# Side-chain substitutions in a minibinder against bacterial DinB

The target was the bacterial damage-inducible protein DinB: MLAVQARDMAAYNRWMNQRMYAVCAELSDSERKKDTGAFFKSIHGTLNHILLGDKIWLGRFLGKPFQASDLGEELHSEFETLWEDRAATDEIIASWAAALTDSELASKLEYTSLVNPSTRKYEMWLVVAHFFNHQTHHRGQITTLLSQCGQDIGVTDIIWLPDVVERNV

The starting design was a 63-residue minibinder: QPLSEYARNPKMQAAAREMAEKSAERNGGSLDEGDLARLIKFVSLQMDIPSRDARQLVDVVRQ

Folding the sequences together gives this model.
Amino acid sequence: MLAVQARDMAAYNRWMNQRMYAVCAELSDSERKKDTGAFFKSIHGTLNHILLGDKIWLGRFLGKPFQASDLGEELHSEFETLWEDRAATDEIIASWAAALTDSELASKLEYTSLVNPSTRKYEMWLVVAHFFNHQTHHRGQITTLLSQCGQDIGVTDIIWLPDVVERNV
Amino acid sequence: QPLSEYARNPKMQAAAREMAEKSAERNGGSLDEGDLARLIKFVSLQMDIPSRDARQLVDVVRQ
Repeated sequence: MLAVQARDMAAYNRWMNQRMYAVCAELSDSERKKDTGAFFKSIHGTLNHILLGDKIWLGRFLGKPFQASDLGEELHSEFETLWEDRAATDEIIASWAAALTDSELASKLEYTSLVNPSTRKYEMWLVVAHFFNHQTHHRGQITTLLSQCGQDIGVTDIIWLPDVVERNV
Repeated sequence: QPLSEYARNPKMQAAAREMAEKSAERNGGSLDEGDLARLIKFVSLQMDIPSRDARQLVDVVRQ
């Protein structure tokens, strides 16, 4: 993975989240929280899971471990607070990706967890790939749930990301 | 079945117990099979351990 690829994936993440949350905002709170049998039960549950995964991994990348044990698996019960935290987290992801170098991606990430003190060591490019893949996997679950509610977020292909389209004209 | 080093760790047990308690509170006081699967995935993510070890840990703390 090149640093430019990580930056494109960070931009894709933000672009998808802005549009996805705007569509989710058209639903009532009860519709977002309805247990539809999805793995994380509801749209709201799945949105919380994506944000939780992002915060945990971003904490590892930045050397500022995130501990969610006090919060449990649900970061936010209120959709507006969830949306504000998603937007703030996306700015942090974009800034982190802007500072990534090819040299860092070719190296290994080493970290410890506050809960599990064992030292972990991974190929940086692999865990960065995992980070963005996890987002896309669960966003795919949300687009299915939204479609079942008669909602459509529009284009999801990364090749239509505005910066990608603009630089290839 | 021998417990992994993770499932025997008192600090990890304490953290997993807290996670299990919070999950039960959100799910009406108890955990069904789907609730357990989600809890195990949450523990695995938080502790950076395989799902097999997270299951052992959850089983130990739920008694």

The site on the target comprised a helical surface around L52, I56, R60 and A68–D70, loops bearing F39–K41, G72–E74 and V115–P117, and the strand residues Y111 and R120. The binder met it with two helices and adjoining loops. All structures and binding outcomes described here were computed rather than measured. Each variant was compared with the parent sequence, meaning the best design at that point.

## 1. R38N, L45I and D48Y

Taken together, R38N, L45I and D48Y appeared to disfavor predicted binding strongly. No reliable pose emerged. In the parent, binder R38 had lain against target F39–K41, L45 had touched target I56, and D48 had paired with target R120 and hydrogen-bonded to Y111. Tyrosine could not retain that salt bridge, although its share of the loss was unresolved.

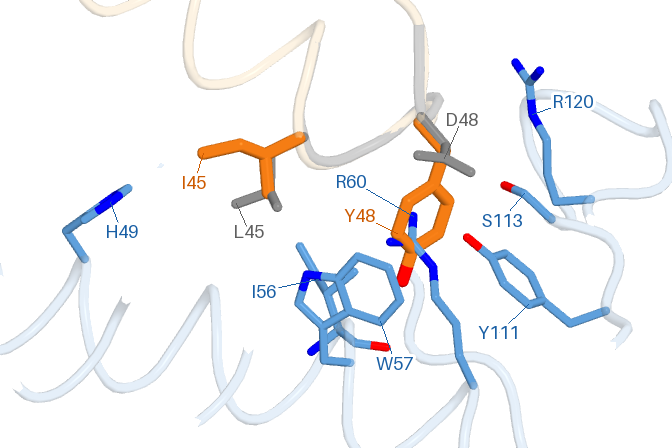
D48Y and L45I overlaid on the parent pose near target I56, Y111 and R120, with old side chains gray, new ones orange and target residues blue. These views use one predicted model apiece and draw its polar contacts as dashes; a bond that most other predictions lack is treated as absent in the text.

## 2. R26G, L45Y and Q46K

Introduced into the parent sequence, R26G, L45Y and Q46K produced a large loss in predicted binding. The complex could not be modelled with confidence. Glycine removed the side chain that had paired with target E74 and probably destabilized helix 1, while the other substitutions altered helix 2 residues that had rested on target I56.

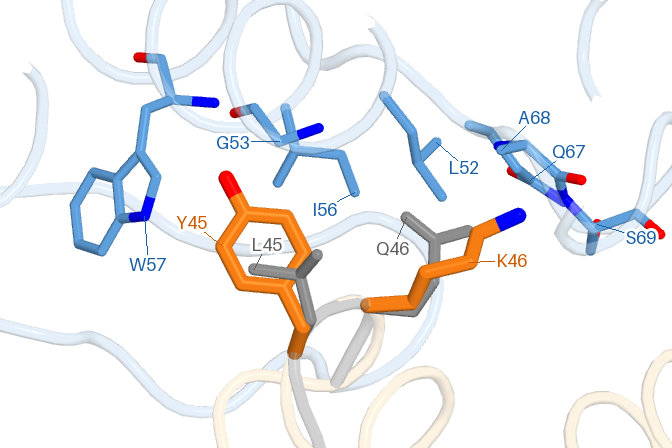
L45Y and Q46K overlaid on the parent pose near target I56 and A68.

## 3. Y6D, M19R and F42L

Benchmarked against the parent sequence, the Y6D/M19R/F42L variant ranked about equally for predicted binding and was not retained. Binder position 6 lost its hydrogen bond to target R120, while R19 gained one to the backbone of target A68. Binder L42 contacted target F40 and L71 in place of L52, A68, G72 and E73. These changes may have offset one another.

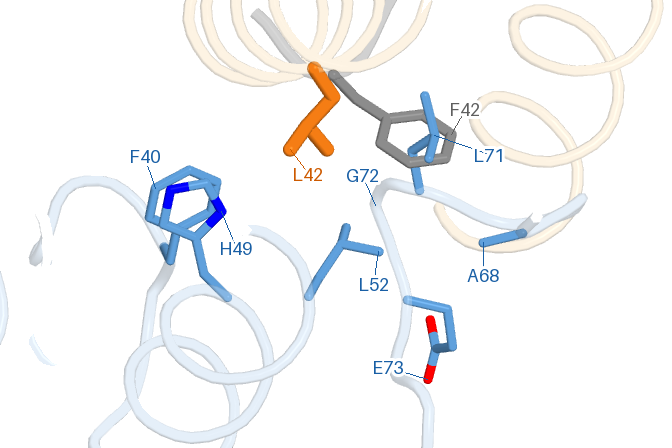
F42L among target F40, L52, A68 and L71.

## 4. A15V and S23A

The A15V/S23A variant was predicted to be a far worse binder than the parent sequence. Its placement was uncertain. Both substitutions lay in helix 1, where A15 had sat against target V115 and S23 had hydrogen-bonded to target E73. Alanine lacks the hydroxyl needed for that bond, but the two effects were not separated.

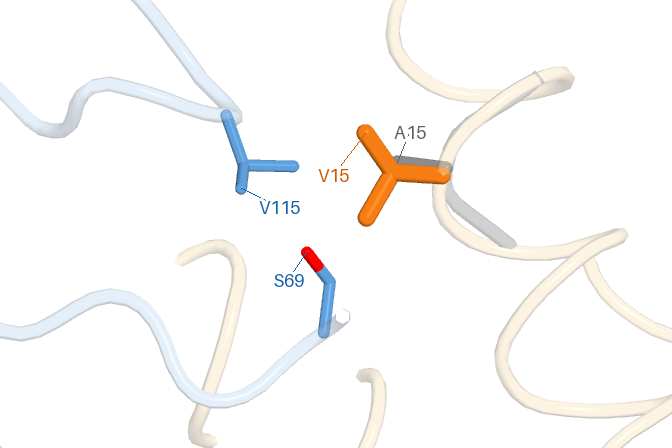
A15V overlaid on the parent pose near target S69 and V115.

## 5. M12K, E18Q and F42H

In combination, M12K, E18Q and F42H appeared to disfavor predicted binding heavily. No dependable pose was obtained. Binder M12 had contacted target N116, and F42 had nestled against target L52 and A68; both became more polar, plausibly weakening the packing. E18Q removed a negative charge near target D70.

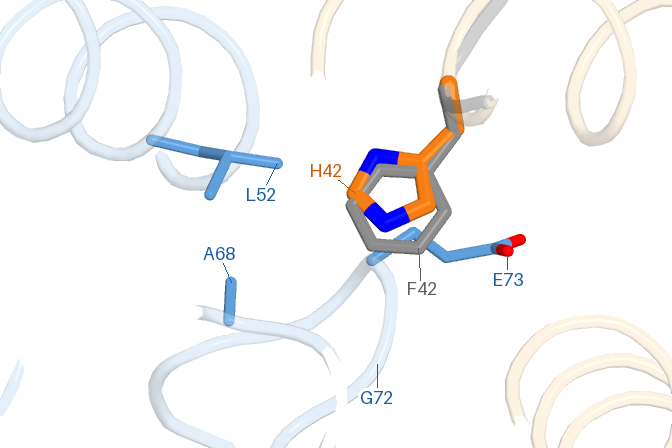
F42H overlaid on the parent pose near target L52, A68, G72 and E73.

## 6. E18M

Introduced alone into the parent sequence, E18M produced a large loss in predicted binding. The binder no longer docked convincingly. Its helix 1 glutamate had lain near the like-charged target D70, so a neutral replacement might have been expected to help. The contacts did not explain the result.

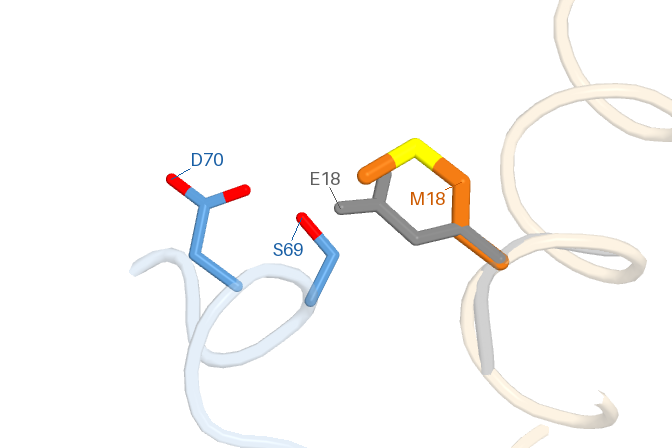
E18M overlaid on the parent pose beside target S69 and D70.

## 7. Q46E

Benchmarked against the parent sequence, the Q46E variant ranked higher for predicted binding and became the new parent. The helix 2 glutamine had packed against target I56 and A68, whereas glutamate lay against A68 and S69 and hydrogen-bonded to their backbone. A carboxylate is a strong acceptor for backbone NH groups, which probably explained the gain. Binder R26 also acquired a salt bridge to target E73.

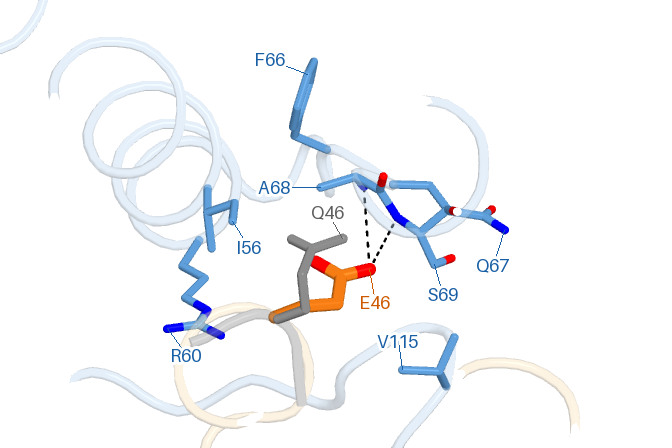
Q46E beside target I56, A68 and S69.

## 8. R26H and R38M

The R26H/R38M variant was modelled as a far worse binder than the parent sequence. Binder position 26 exchanged salt bridges with target E73 and E74 for contact with L75. Binder M38 touched target F40 and H49 but lost arginine's hydrogen bond to the F39 backbone. New packing apparently did not replace these polar interactions.

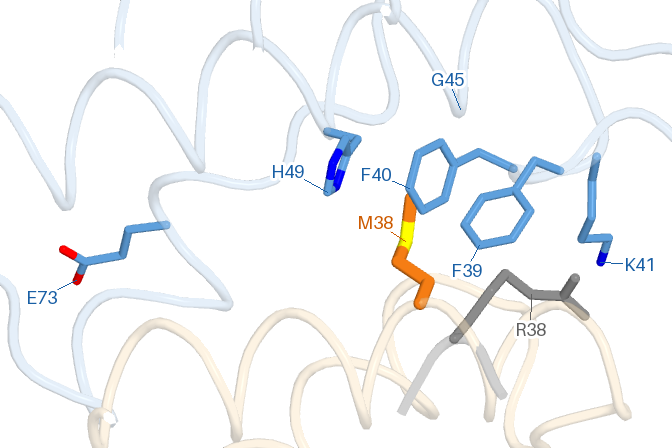
R38M near target F39, F40, K41 and H49.

## 9. N9M and M12Y

Taken together, N9M and M12Y appeared to disfavor predicted binding. Binder loop residue N9 had only grazed target P117, and methionine made no lasting contact. Binder Y12 added a hydrogen bond to target N116 and packing against P117, but binder K11 lost its bond to the target L114 backbone.

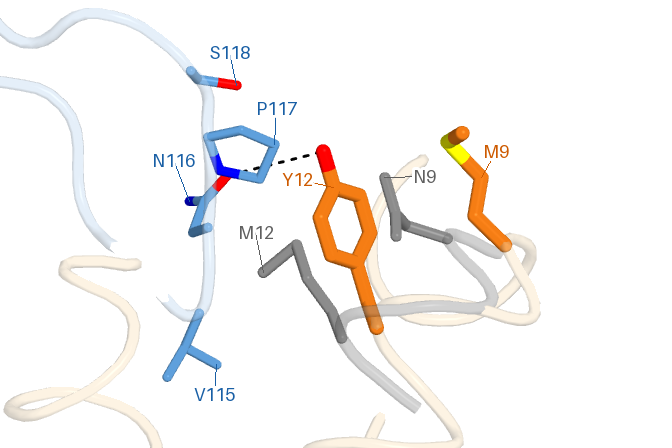
M12Y and N9M beside target V115–S118.

## 10. A37V and M47A

Introduced into the parent sequence, A37V and M47A produced a loss in predicted binding. Both helix 2 positions kept their partners, target F39 for position 37 and target V115 and N116 for position 47. Alanine may have covered V115 less fully, and valine suits helices poorly, but the contacts identified no clear cause.

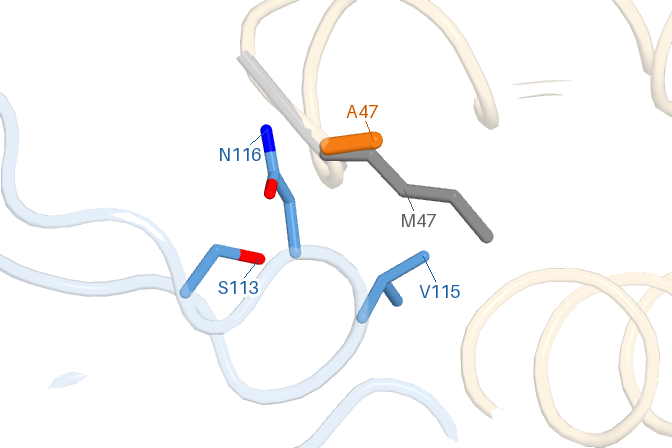
M47A near target S113, V115 and N116.

## 11. F42L

Benchmarked against the parent sequence, the F42L variant ranked about equally for predicted binding, and phenylalanine was kept. Leucine still met target L52 and E73 but no longer reached A68 or G72. An aromatic ring thus seemed dispensable here when another hydrophobic side chain took its place.

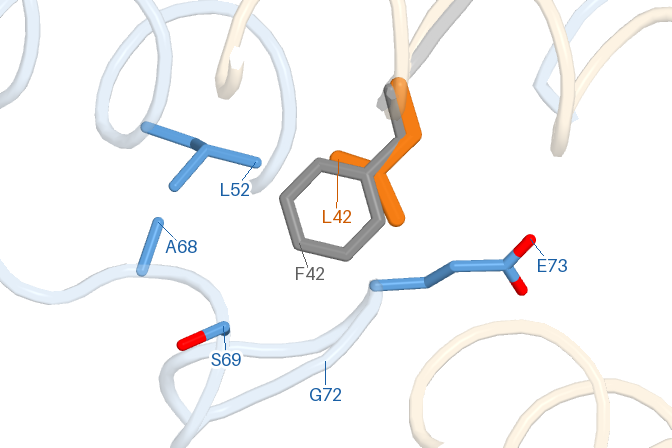
F42L among target L52, A68, G72 and E73.

## 12. M12Y

The M12Y variant was predicted to be a worse binder than the parent sequence. Where methionine had touched target N116, tyrosine spread across V115–P117 and hydrogen-bonded to N116. However, binder Y6 lost its packing against N116, and binder K11 again lost its bond to target L114. The ring may have displaced its neighbors, and this substitution could account for the loss in variant 9.

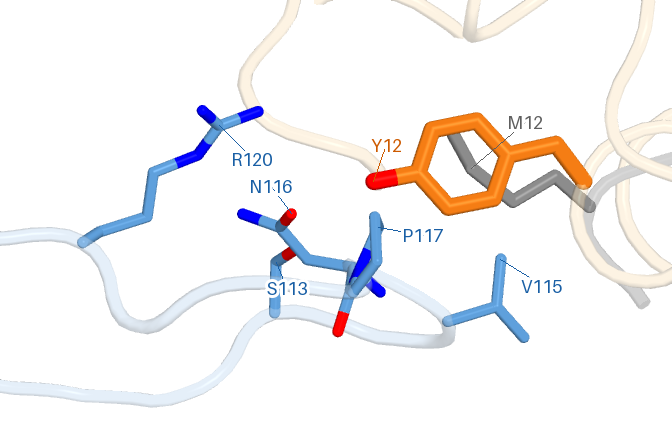
M12Y against target V115, N116 and P117.

## 13. Y6V, R38I and L39K

Collectively, Y6V, R38I and L39K appeared to disfavor predicted binding strongly. The model yielded no trustworthy pose. Valine and isoleucine could not reproduce the side-chain hydrogen bonds from binder Y6 to target R120 and from binder R38 to target F39. Binder L39 had bonded to target E73 through its backbone, so lysine's effect was harder to infer.

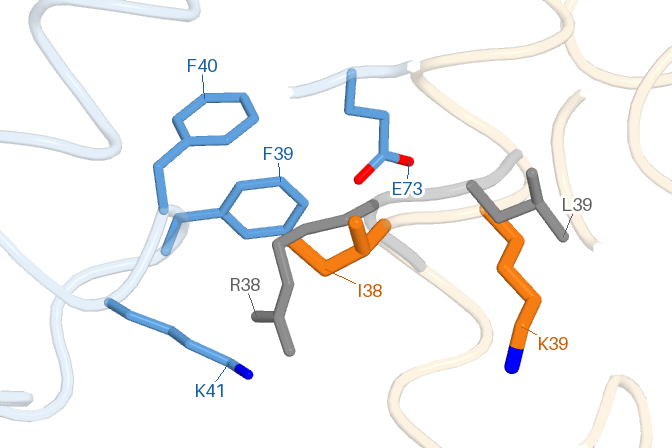
R38I and L39K overlaid on the parent pose near target F39–K41 and E73.

## 14. G34R and K41E

Introduced into the parent sequence, G34R and K41E produced a gain in predicted binding, and both were carried forward. Binder G34 had made no persistent contact, whereas arginine formed a salt bridge with target D35 and a hydrogen bond to the target A38 backbone. Binder E41 rested on target F39, as lysine had. The new polar contacts offered a plausible explanation, although neither substitution was tested alone.

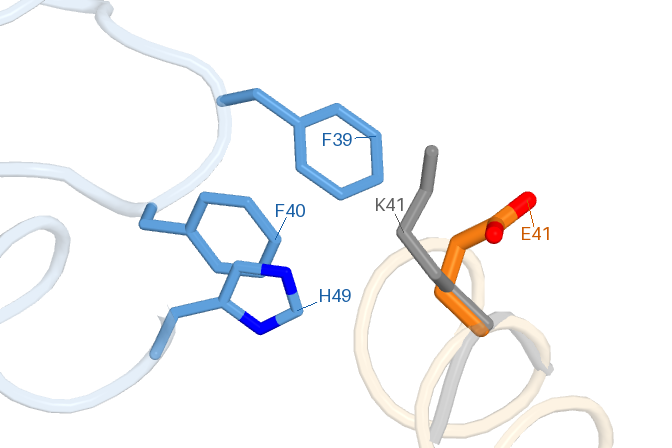
K41E near target F39, F40 and H49.

## 15. Y6F, E18R and A37Y

Benchmarked against the parent sequence, the Y6F/E18R/A37Y variant ranked far lower for predicted binding. Binder F6 kept contact with target N116 but lost the bond to R120, R18 paired with target D70, and Y37 remained on target F39. The pose shifted, and binder K22 and S23 lost hydrogen bonds to target D70 and E73, respectively. The new salt bridge evidently did not compensate.

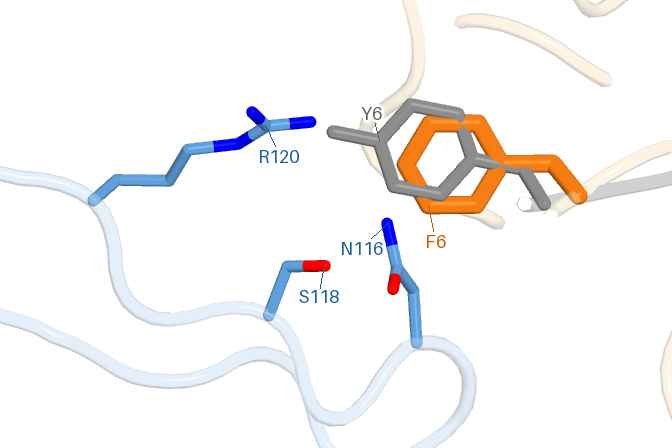
Y6F near target N116, S118 and R120.

## 16. F42L and I49Y

The F42L/I49Y variant was computed to be a far worse binder than the parent sequence. Binder L42 retained only target E73, while loop position 49 merely brushed target N116 and R120 before and after. Binder A15 also lost contact with target V115. Because F42L had been neutral in an earlier parent, I49Y or the combination was the likelier cause.

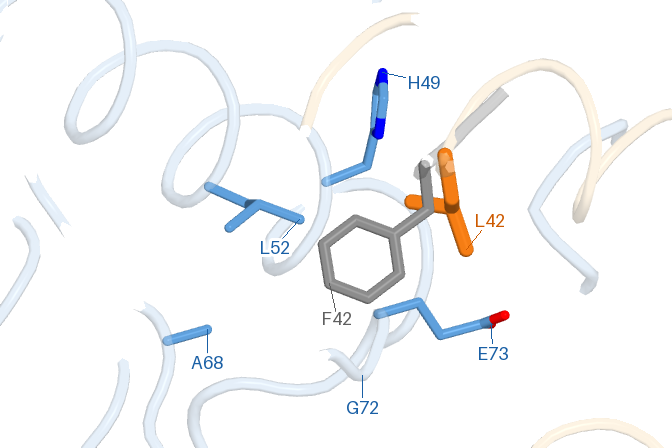
F42L near target L52, A68 and E73.

## 17. K22L, F42H and L45F

Taken together, K22L, F42H and L45F appeared to disfavor predicted binding markedly. Binder L22 lost lysine's hydrogen bond to the target D70 backbone, and H42 left target L52 and A68 for F40. Binder F45 extended beyond target I56 to H49, L52, G53 and H134 but lost the backbone bond to R60. Its ring may have been too bulky, though any of the substitutions could have been responsible.

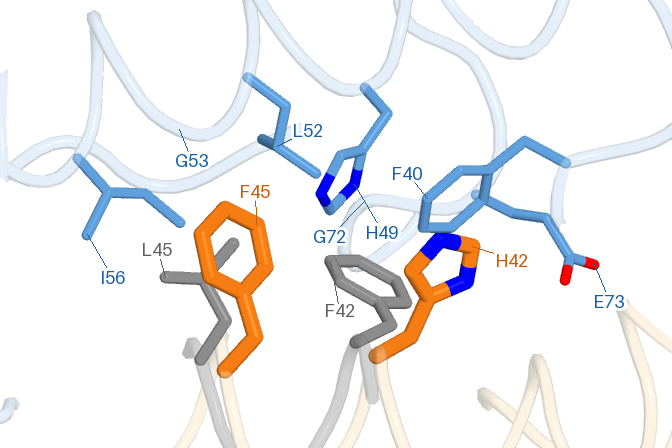
L45F and F42H among target F40, H49, L52 and I56.

## 18. A15T, E18D and L45M

Introduced into the parent sequence, A15T, E18D and L45M produced a gain in predicted binding and were retained. Binder T15 stayed against target V115, and the shorter D18 kept a negative charge without closely approaching target D70. Binder M45 extended from target I56 to H49, L52 and G53 while preserving the backbone bond to R60. Methionine's flexibility may have let it fill this surface without strain, but the individual contributions were not isolated.

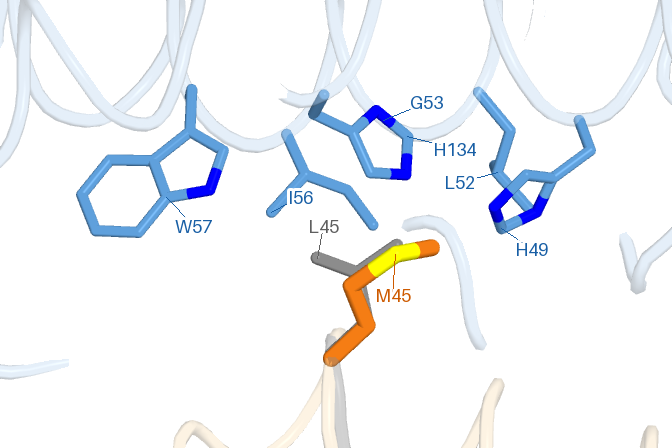
L45M against target H49, L52, G53 and I56.

## The final design and the preferences of the site

Variant 18 was the best design overall, combining A15T, E18D, G34R, K41E, L45M and Q46E. It ranked far above the starting design for predicted binding, and its interface was modelled with confidence.

Its sequence was: QPLSEYARNPKMQATARDMAEKSAERNGGSLDERDLARLIEFVSMEMDIPSRDARQLVDVVRQ

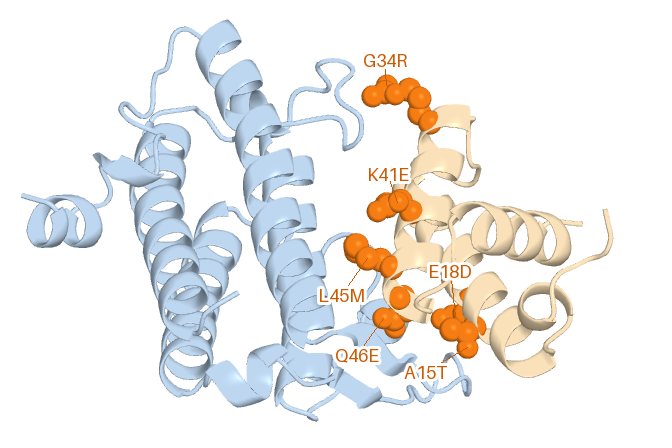
The final complex, with the target pale blue, the binder pale orange and side chains differing from the start as orange spheres.

The predictions favored a hydrophobic center on binder helix 2, with phenylalanine or leucine at position 42 against target L52 and methionine at 45 across target H49, L52, G53 and I56. The clearest single gain came from glutamate at 46, facing the backbone of target A68 and S69. Around this center, the best design paired binder R26 with target E74, R34 with target D35, and D35 with target K41. Binder R38 held the target F39 backbone, while D48 and Y6 engaged target R120.

The predictions argued against methionine at binder position 18, where only acidic residues featured in the leading designs, and against tyrosine at 12 despite its added contacts. Less certainly, since other substitutions accompanied them, they disfavored histidine at 42, aromatic rings at 45, and replacement of R26, R38 or D48. Overall, the modelled site favored flexible nonpolar packing bordered by well-placed polar groups, and extra bulk that cost existing hydrogen bonds was best avoided.